The target is a DUF7417 domain-containing protein: MTDYDAIGMAEGFVDCPDEETYYKAWQHLIDTGMCWKLQGFFGRAATSMIESGVCTAAKEEKEPLKR

The starting binder is an antibody Fv: VH: QVQLVQSGAEVKKPGSSVKVSCKASGGIISILEVGWVRQAPGQGLEWVGSVYDLPGMTNYARKFQGRVTITADKSSNIAYMELTSLRFEDTAVYYCARIIRYTPSIEDYNGGGFMDVWGQGTTVTVSS VL: QSALTQPPSASGSPGQSVTISCTGTYNDVVNGDTISWYQQHAGKVPKLMIFEASIRASGVPDRFSGSKSGNTASLTVSGLQAEDEADYYCSSLNDDTDVIVFGGGTKLTVL

The site combines aromatic residues (F13, Y22, F41), acidic ones (E11, E19) and a stretch from Q39 to M49 that includes the basic R44. Target residues carry no prefix, while H: and L: mark the antibody's heavy and light chains, each numbered sequentially. All structures and binding effects here are computed predictions, not measurements made at the bench.

Each design modifies the baseline, the best design so far, beginning with the starting Fv.

## A glycine beside Q39

What is the verdict on H:G112→N, in CDR-H3? It is predicted to be beneficial. Asparagine keeps glycine's backbone hydrogen bond to Q39, while H:L54 trades contact with E19 for M49. The contacts offer no clear explanation, though replacing a flexible glycine may steady the loop. This design becomes the baseline.

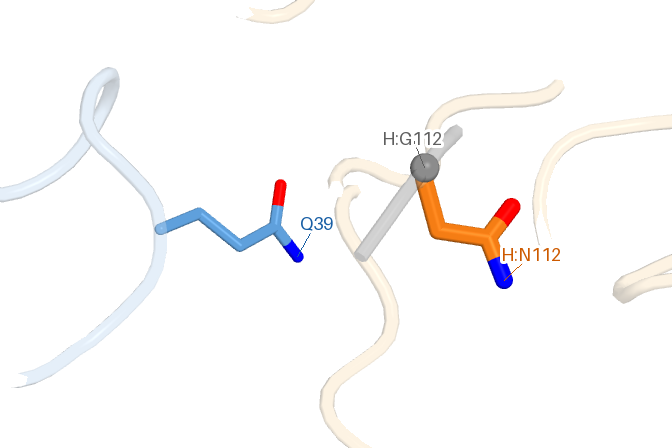
H:G112→N beside Q39, with the old side chain in gray, the new one in orange and the target in blue. These views use one predicted model apiece and draw its polar contacts as dashes; the text goes by what most predictions agree on, which may be fewer bonds.

## Arginine facing E19

Does H:S30→R, in CDR-H1, hurt or help? It hurts predicted binding badly. Serine's hydrogen bond to E19 becomes a salt bridge, but H:I28 leaves D18, and H:I31 leaves C16 and Y22. Accommodating the long arginine seems to cost more in nearby packing than the charge pair returns.

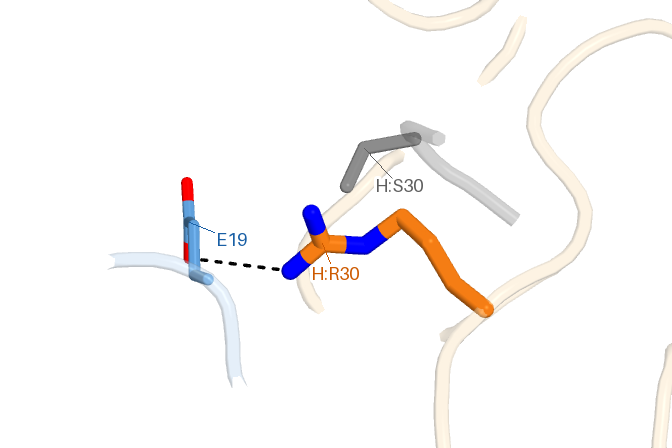
H:S30→R near E19, with the old binder overlaid on the new pose.

## A framework ring at F13

Is binding increased, decreased or unchanged by L:F51→Y? It is predicted to be essentially unchanged. Either ring rests against F13 from this framework position, and the added hydroxyl finds no target partner. H:L54 loses its M49 contact at no evident cost. The baseline keeps phenylalanine.

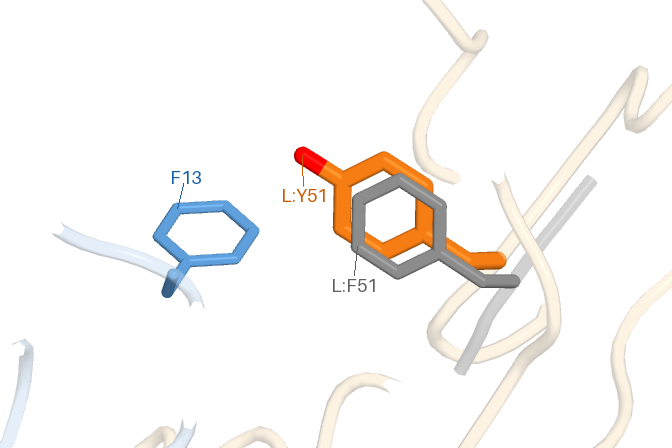
L:F51→Y next to F13.

## Isoleucine facing E19

How does H:S30→I fare? The prediction is neutral, so serine stays. Isoleucine lies against E19 instead of hydrogen bonding to it. That bond appears replaceable, which suggests that arginine's trouble lies in disturbing its neighbors.

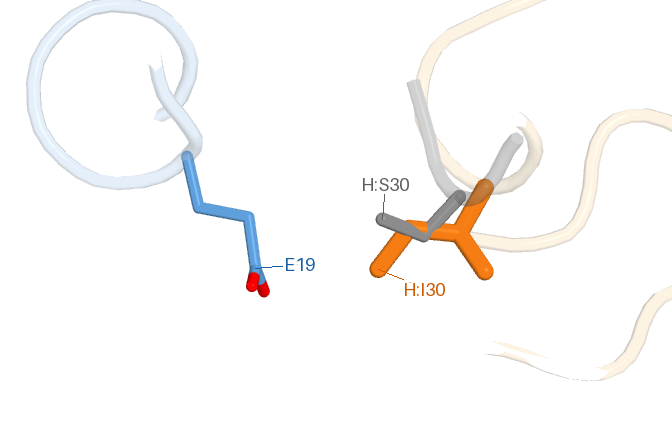
H:S30→I next to E19.

## Valine beside E11

Does H:R101→V, in CDR-H3, help or hurt? It hurts severely in the prediction. The arginine sits close to the like-charged R44, but it also packs against E11 and F41 and forms a backbone-to-backbone hydrogen bond with E11. With valine, no reliable bound arrangement emerges. A short, branched side chain probably cannot cover the same surface.

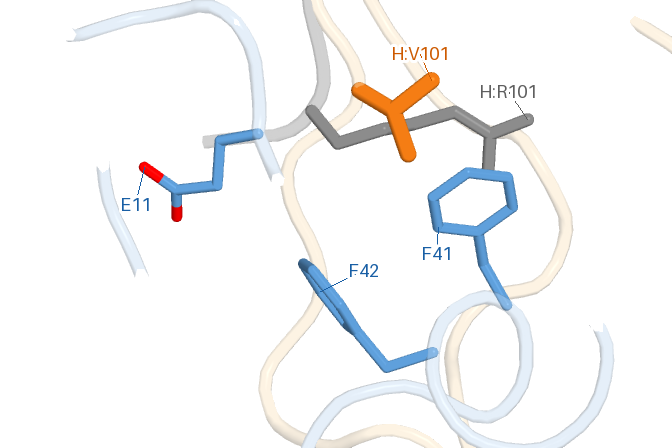
H:R101→V overlaid on the earlier design's pose, with E11, F41 and F42.

## The base of CDR-H3

What is the verdict on H:R98→G? Strongly detrimental to modelled binding. The arginine only grazes G12 and D15, yet the glycine variant cannot be placed on the target with confidence. Such light contact does not explain the loss, so H:R98 may instead support the loop's shape.

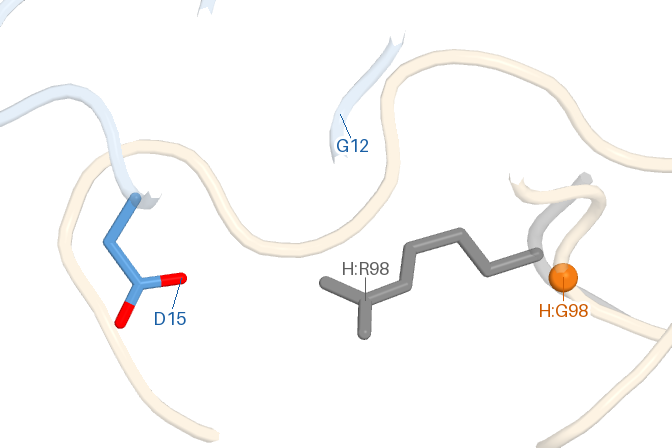
H:R98→G with G12 and D15.

## Threonine near Q39

Does H:N110→T raise binding, lower it or leave it alone? Computed binding stays about the same. Both residues merely brush Q39 from CDR-H3, so little seems to be at stake, and H:L54 shifts from M49 back to E19. The substitution is not kept.

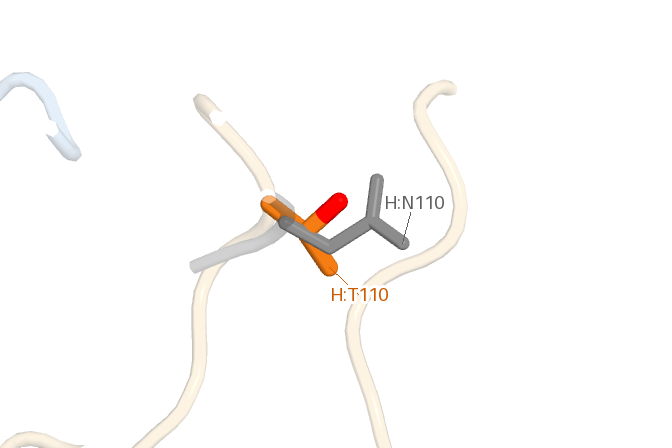
H:N110→T, with no target residue near enough to show.

## CDR-H1 and CDR-L3 together

Does H:I28→T + H:S30→R + L:D95→N hurt or help? It is predicted to hurt a great deal. H:T28 gives up isoleucine's packing on D18 and only skims D15, while H:R30 hardly reaches E19. L:N95 retains the Q39 and R44 contacts but loses aspartate's hydrogen bond to the G40 backbone.

H:I31 again comes away from C16 and Y22. Since H:S30→R is damaging alone, it is a likely contributor, but the effects of the other substitutions cannot be separated.

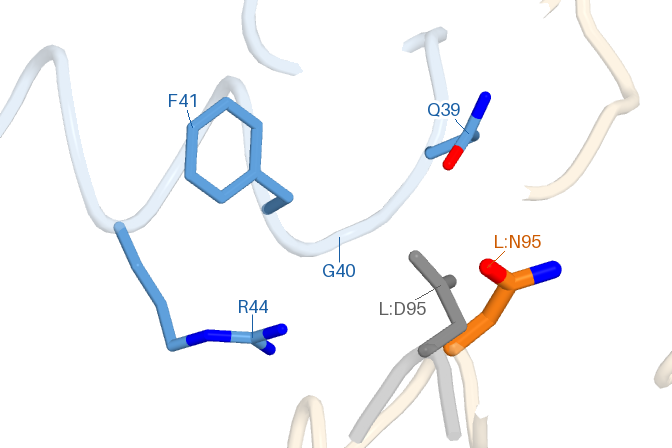
L:D95→N with Q39, G40, F41 and R44.

## Glutamine beside K37

Is binding stronger, weaker or unchanged with H:Y109→Q? Roughly unchanged, by prediction. The CDR-H3 tyrosine lies against K37 and L38, whereas glutamine keeps only K37. The ring looks dispensable here, but replacing it gains nothing, and the baseline stands.

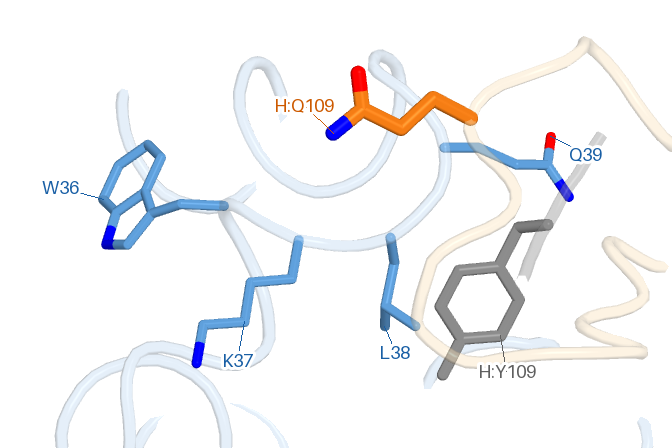
H:Y109→Q with W36, K37, L38 and Q39, the old binder overlaid on the new pose.

## A hydroxyl in CDR-H2

What is the verdict on H:Y52→F? Beneficial for predicted binding. Removing the hydroxyl gives up hydrogen bonds to Y22 and the A10 backbone. The ring still packs against Y22 and F41, however, and now reaches A45 and M49.

A buried hydroxyl must repay the cost of shedding water, so this largely nonpolar patch may prefer a plain ring. Elsewhere, H:R101 gains a hydrogen bond to Q39 and H:L54 leaves Y22. The substitution joins H:G112→N in the baseline.

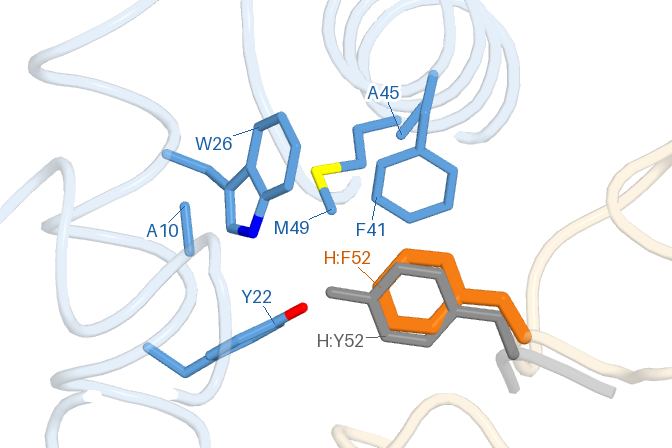
H:Y52→F among A10, Y22, W26, F41, A45 and M49.

## An isomer in CDR-H1

Does H:I31→L help or hurt? It is expected to hurt. Leucine still contacts E19 and Y22 and adds a backbone hydrogen bond to Y22. But H:S30 loses its bond to E19, and H:F52 moves from A45 and M49 to W26. Isoleucine's branching may seat the surrounding residues better.

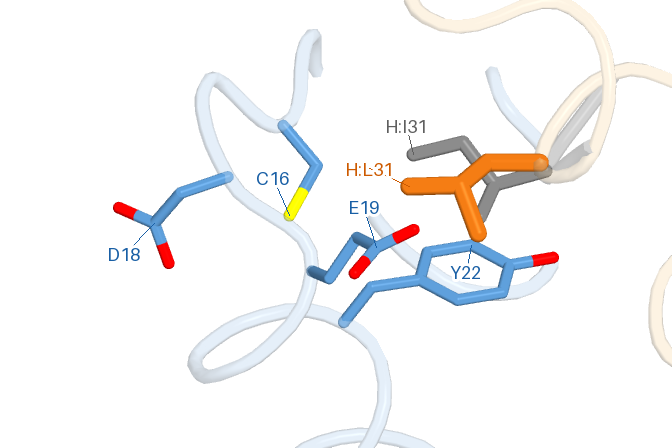
H:I31→L with C16, D18, E19 and Y22.

## CDR-H2 and CDR-H3 together

Is binding increased, decreased or unchanged by H:L54→I + H:I100→V + H:Y102→H? Predicted binding increases. H:I54 sits against E19, Y22 and Y23, where leucine lay on S48 and M49. H:V100 and H:H102 both stay on F13, giving up the G12 contact and the backbone hydrogen bond to Q39, respectively.

Around them, H:I31 regains C16, H:P55 meets Y22 and H:T103 hydrogen bonds to Q39, although H:F52 leaves A45 and M49. A better fit around Y22 is plausible, but no single substitution can take the credit. All three enter the baseline.

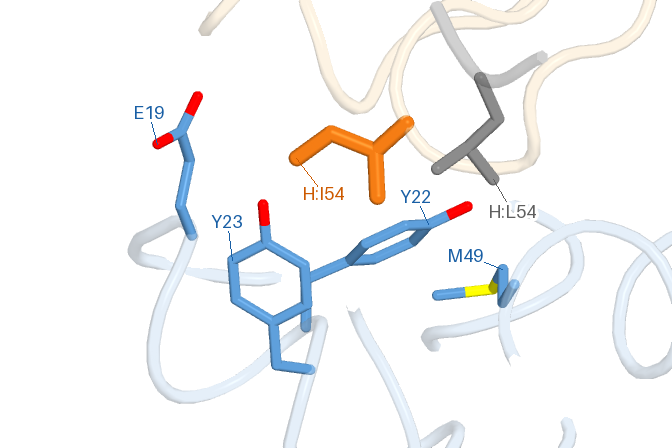
H:L54→I with E19, Y22, Y23 and M49, the old binder overlaid on the new pose.

## Serine for proline

How does H:P55→S, in CDR-H2, fare? It is highly detrimental in the prediction. Proline rests on Y22 and makes a backbone hydrogen bond to S48, whereas serine simply lies against S48. H:F52 also loses Y22, and H:I31 loses C16 and E19. Proline's compact, rigid ring probably helps organize this side of the interface.

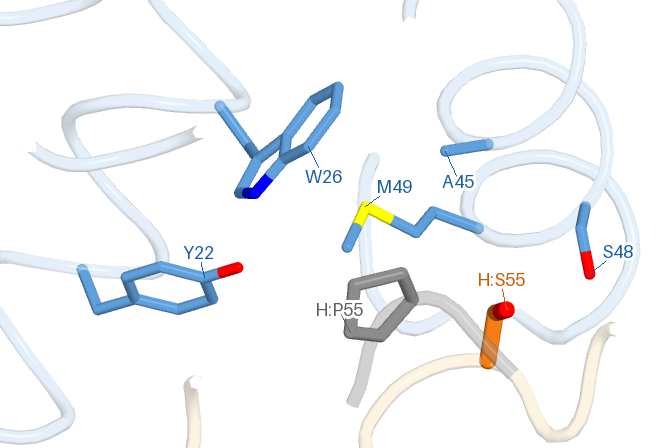
H:P55→S with Y22, W26, A45, S48 and M49.

## Glycine in CDR-H1

Does H:I31→G hurt or help? It hurts computed binding greatly. Isoleucine spans C16, E19 and Y22, while glycine scarcely reaches Y22. H:S30 and H:I54 also lose E19, and a new salt bridge from H:R98 to D15 does not compensate. Taken with the leucine result, this suggests that both bulk and shape matter here.

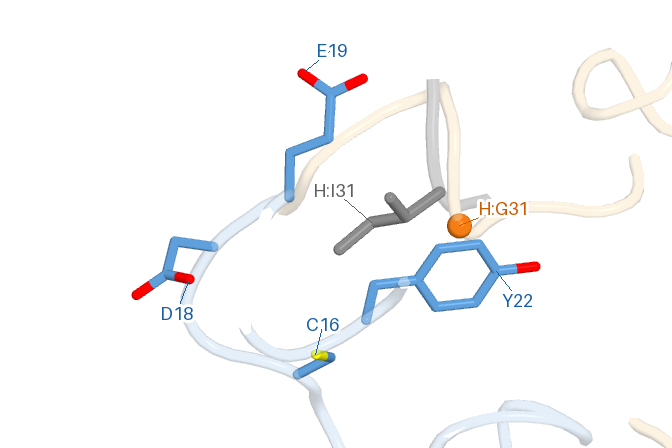
H:I31→G with C16, D18, E19 and Y22.

## Tryptophan for proline

Does binding rise, fall or hold with H:P55→W? It is predicted to fall sharply. Tryptophan hydrogen bonds to Y22 and packs against W26, F41, A45 and M49. However, the backbone bond to S48 disappears, as does the packing of H:M57 on A45 and H:R101 on E11. Since small and large replacements both do poorly, proline's control of the backbone may matter more than added surface.

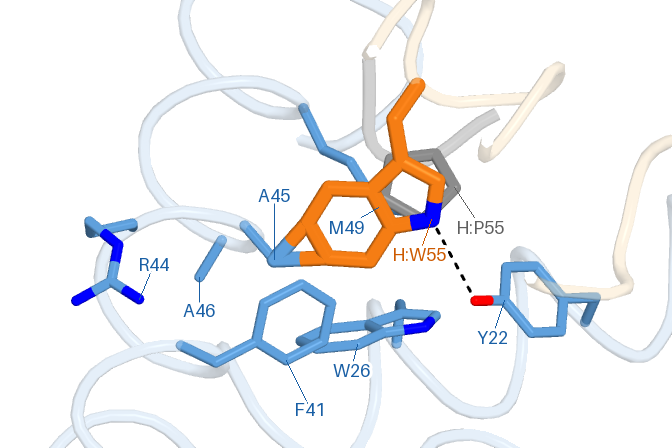
H:P55→W among Y22, W26, F41, R44, A45 and M49.

## The light-chain framework again

What is the verdict on L:F51→Y in the current baseline? Neutral, as modelled. Either ring now makes only glancing contact with F13, and nothing else shifts. Phenylalanine stays.

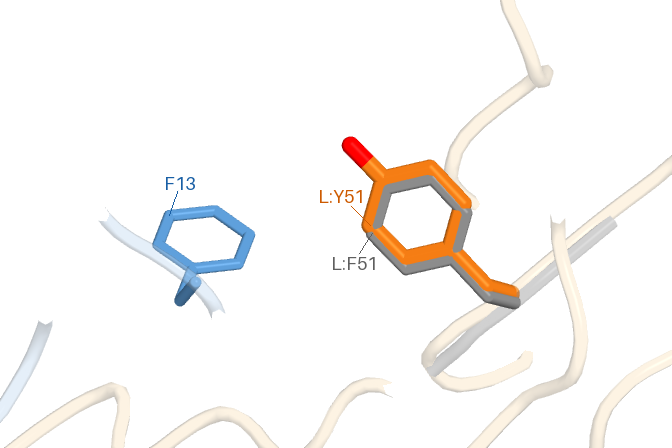
L:F51→Y near F13.

## Arginine in CDR-H2

Does H:G56→R help or hurt? Neither, according to the prediction. Glycine lightly brushes S48, while arginine reaches the target's S52, packing against it and forming a hydrogen bond. This peripheral contact may only just repay the cost of restraining a flexible side chain. The baseline keeps glycine.

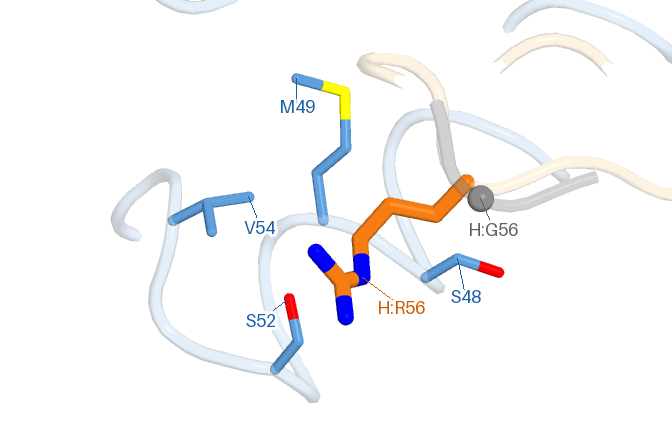
H:G56→R with S48, M49, S52 and V54.

## Substitutions across three loops

Is binding increased, decreased or unchanged by H:S30→N + H:V100→Y + L:D98→Y? Predicted binding is greatly decreased. In the baseline, H:S30 hydrogen bonds to E19, H:V100 rests on F13 and L:D98 forms a salt bridge with R44. The variant has no trustworthy bound structure. Crowding at F13 and loss of the charge pair are both plausible causes, but neither is tested alone.

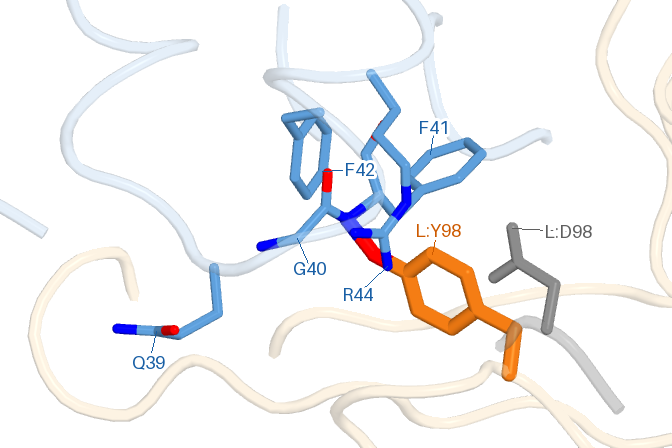
L:D98→Y with Q39, G40, F41, F42 and R44.

## The resulting antibody

The best design carries H:Y52→F + H:L54→I + H:I100→V + H:Y102→H + H:G112→N. It is predicted to bind far better than the start, with a confidently modelled interface.

Its sequence is: VH: QVQLVQSGAEVKKPGSSVKVSCKASGGIISILEVGWVRQAPGQGLEWVGSVFDIPGMTNYARKFQGRVTITADKSSNIAYMELTSLRFEDTAVYYCARIVRHTPSIEDYNGNGFMDVWGQGTTVTVSS VL: QSALTQPPSASGSPGQSVTISCTGTYNDVVNGDTISWYQQHAGKVPKLMIFEASIRASGVPDRFSGSKSGNTASLTVSGLQAEDEADYYCSSLNDDTDVIVFGGGTKLTVL

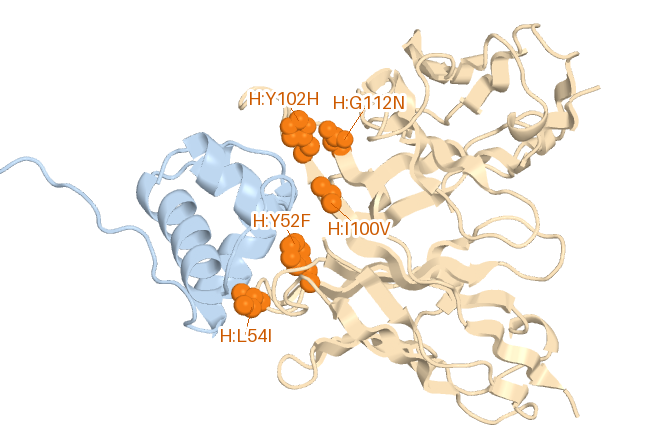
The final complex, with the target in pale blue, the binder in pale orange and side chains that differ from the start as orange spheres.

## What this target wants

Around E19, Y22 and F41, the predictions favor closely fitted nonpolar side chains: isoleucine at H:31, phenylalanine at H:52 and proline at H:55. H:I54 joins this patch, while H:V100, H:H102 and H:F114 cover F13. The substitutions at H:54, H:100 and H:102 are supported only as a group.

In CDR-H3, they favor keeping H:R101 against E11 and F41, H:R98 at the base, and asparagine over glycine at H:112. Polar partners complete the modelled interface: H:T103 with E11 and Q39, H:K74 with E19, L:D95 with the G40 backbone and L:D98 with R44.

The substitutions tried at H:56, H:109, H:110 and L:51 make little difference, and H:30 accepts serine or isoleucine. The predictions argue against arginine at H:30, shortening H:R98 or H:R101, and replacing H:I31 or H:P55, even when the replacement offers new contacts of its own.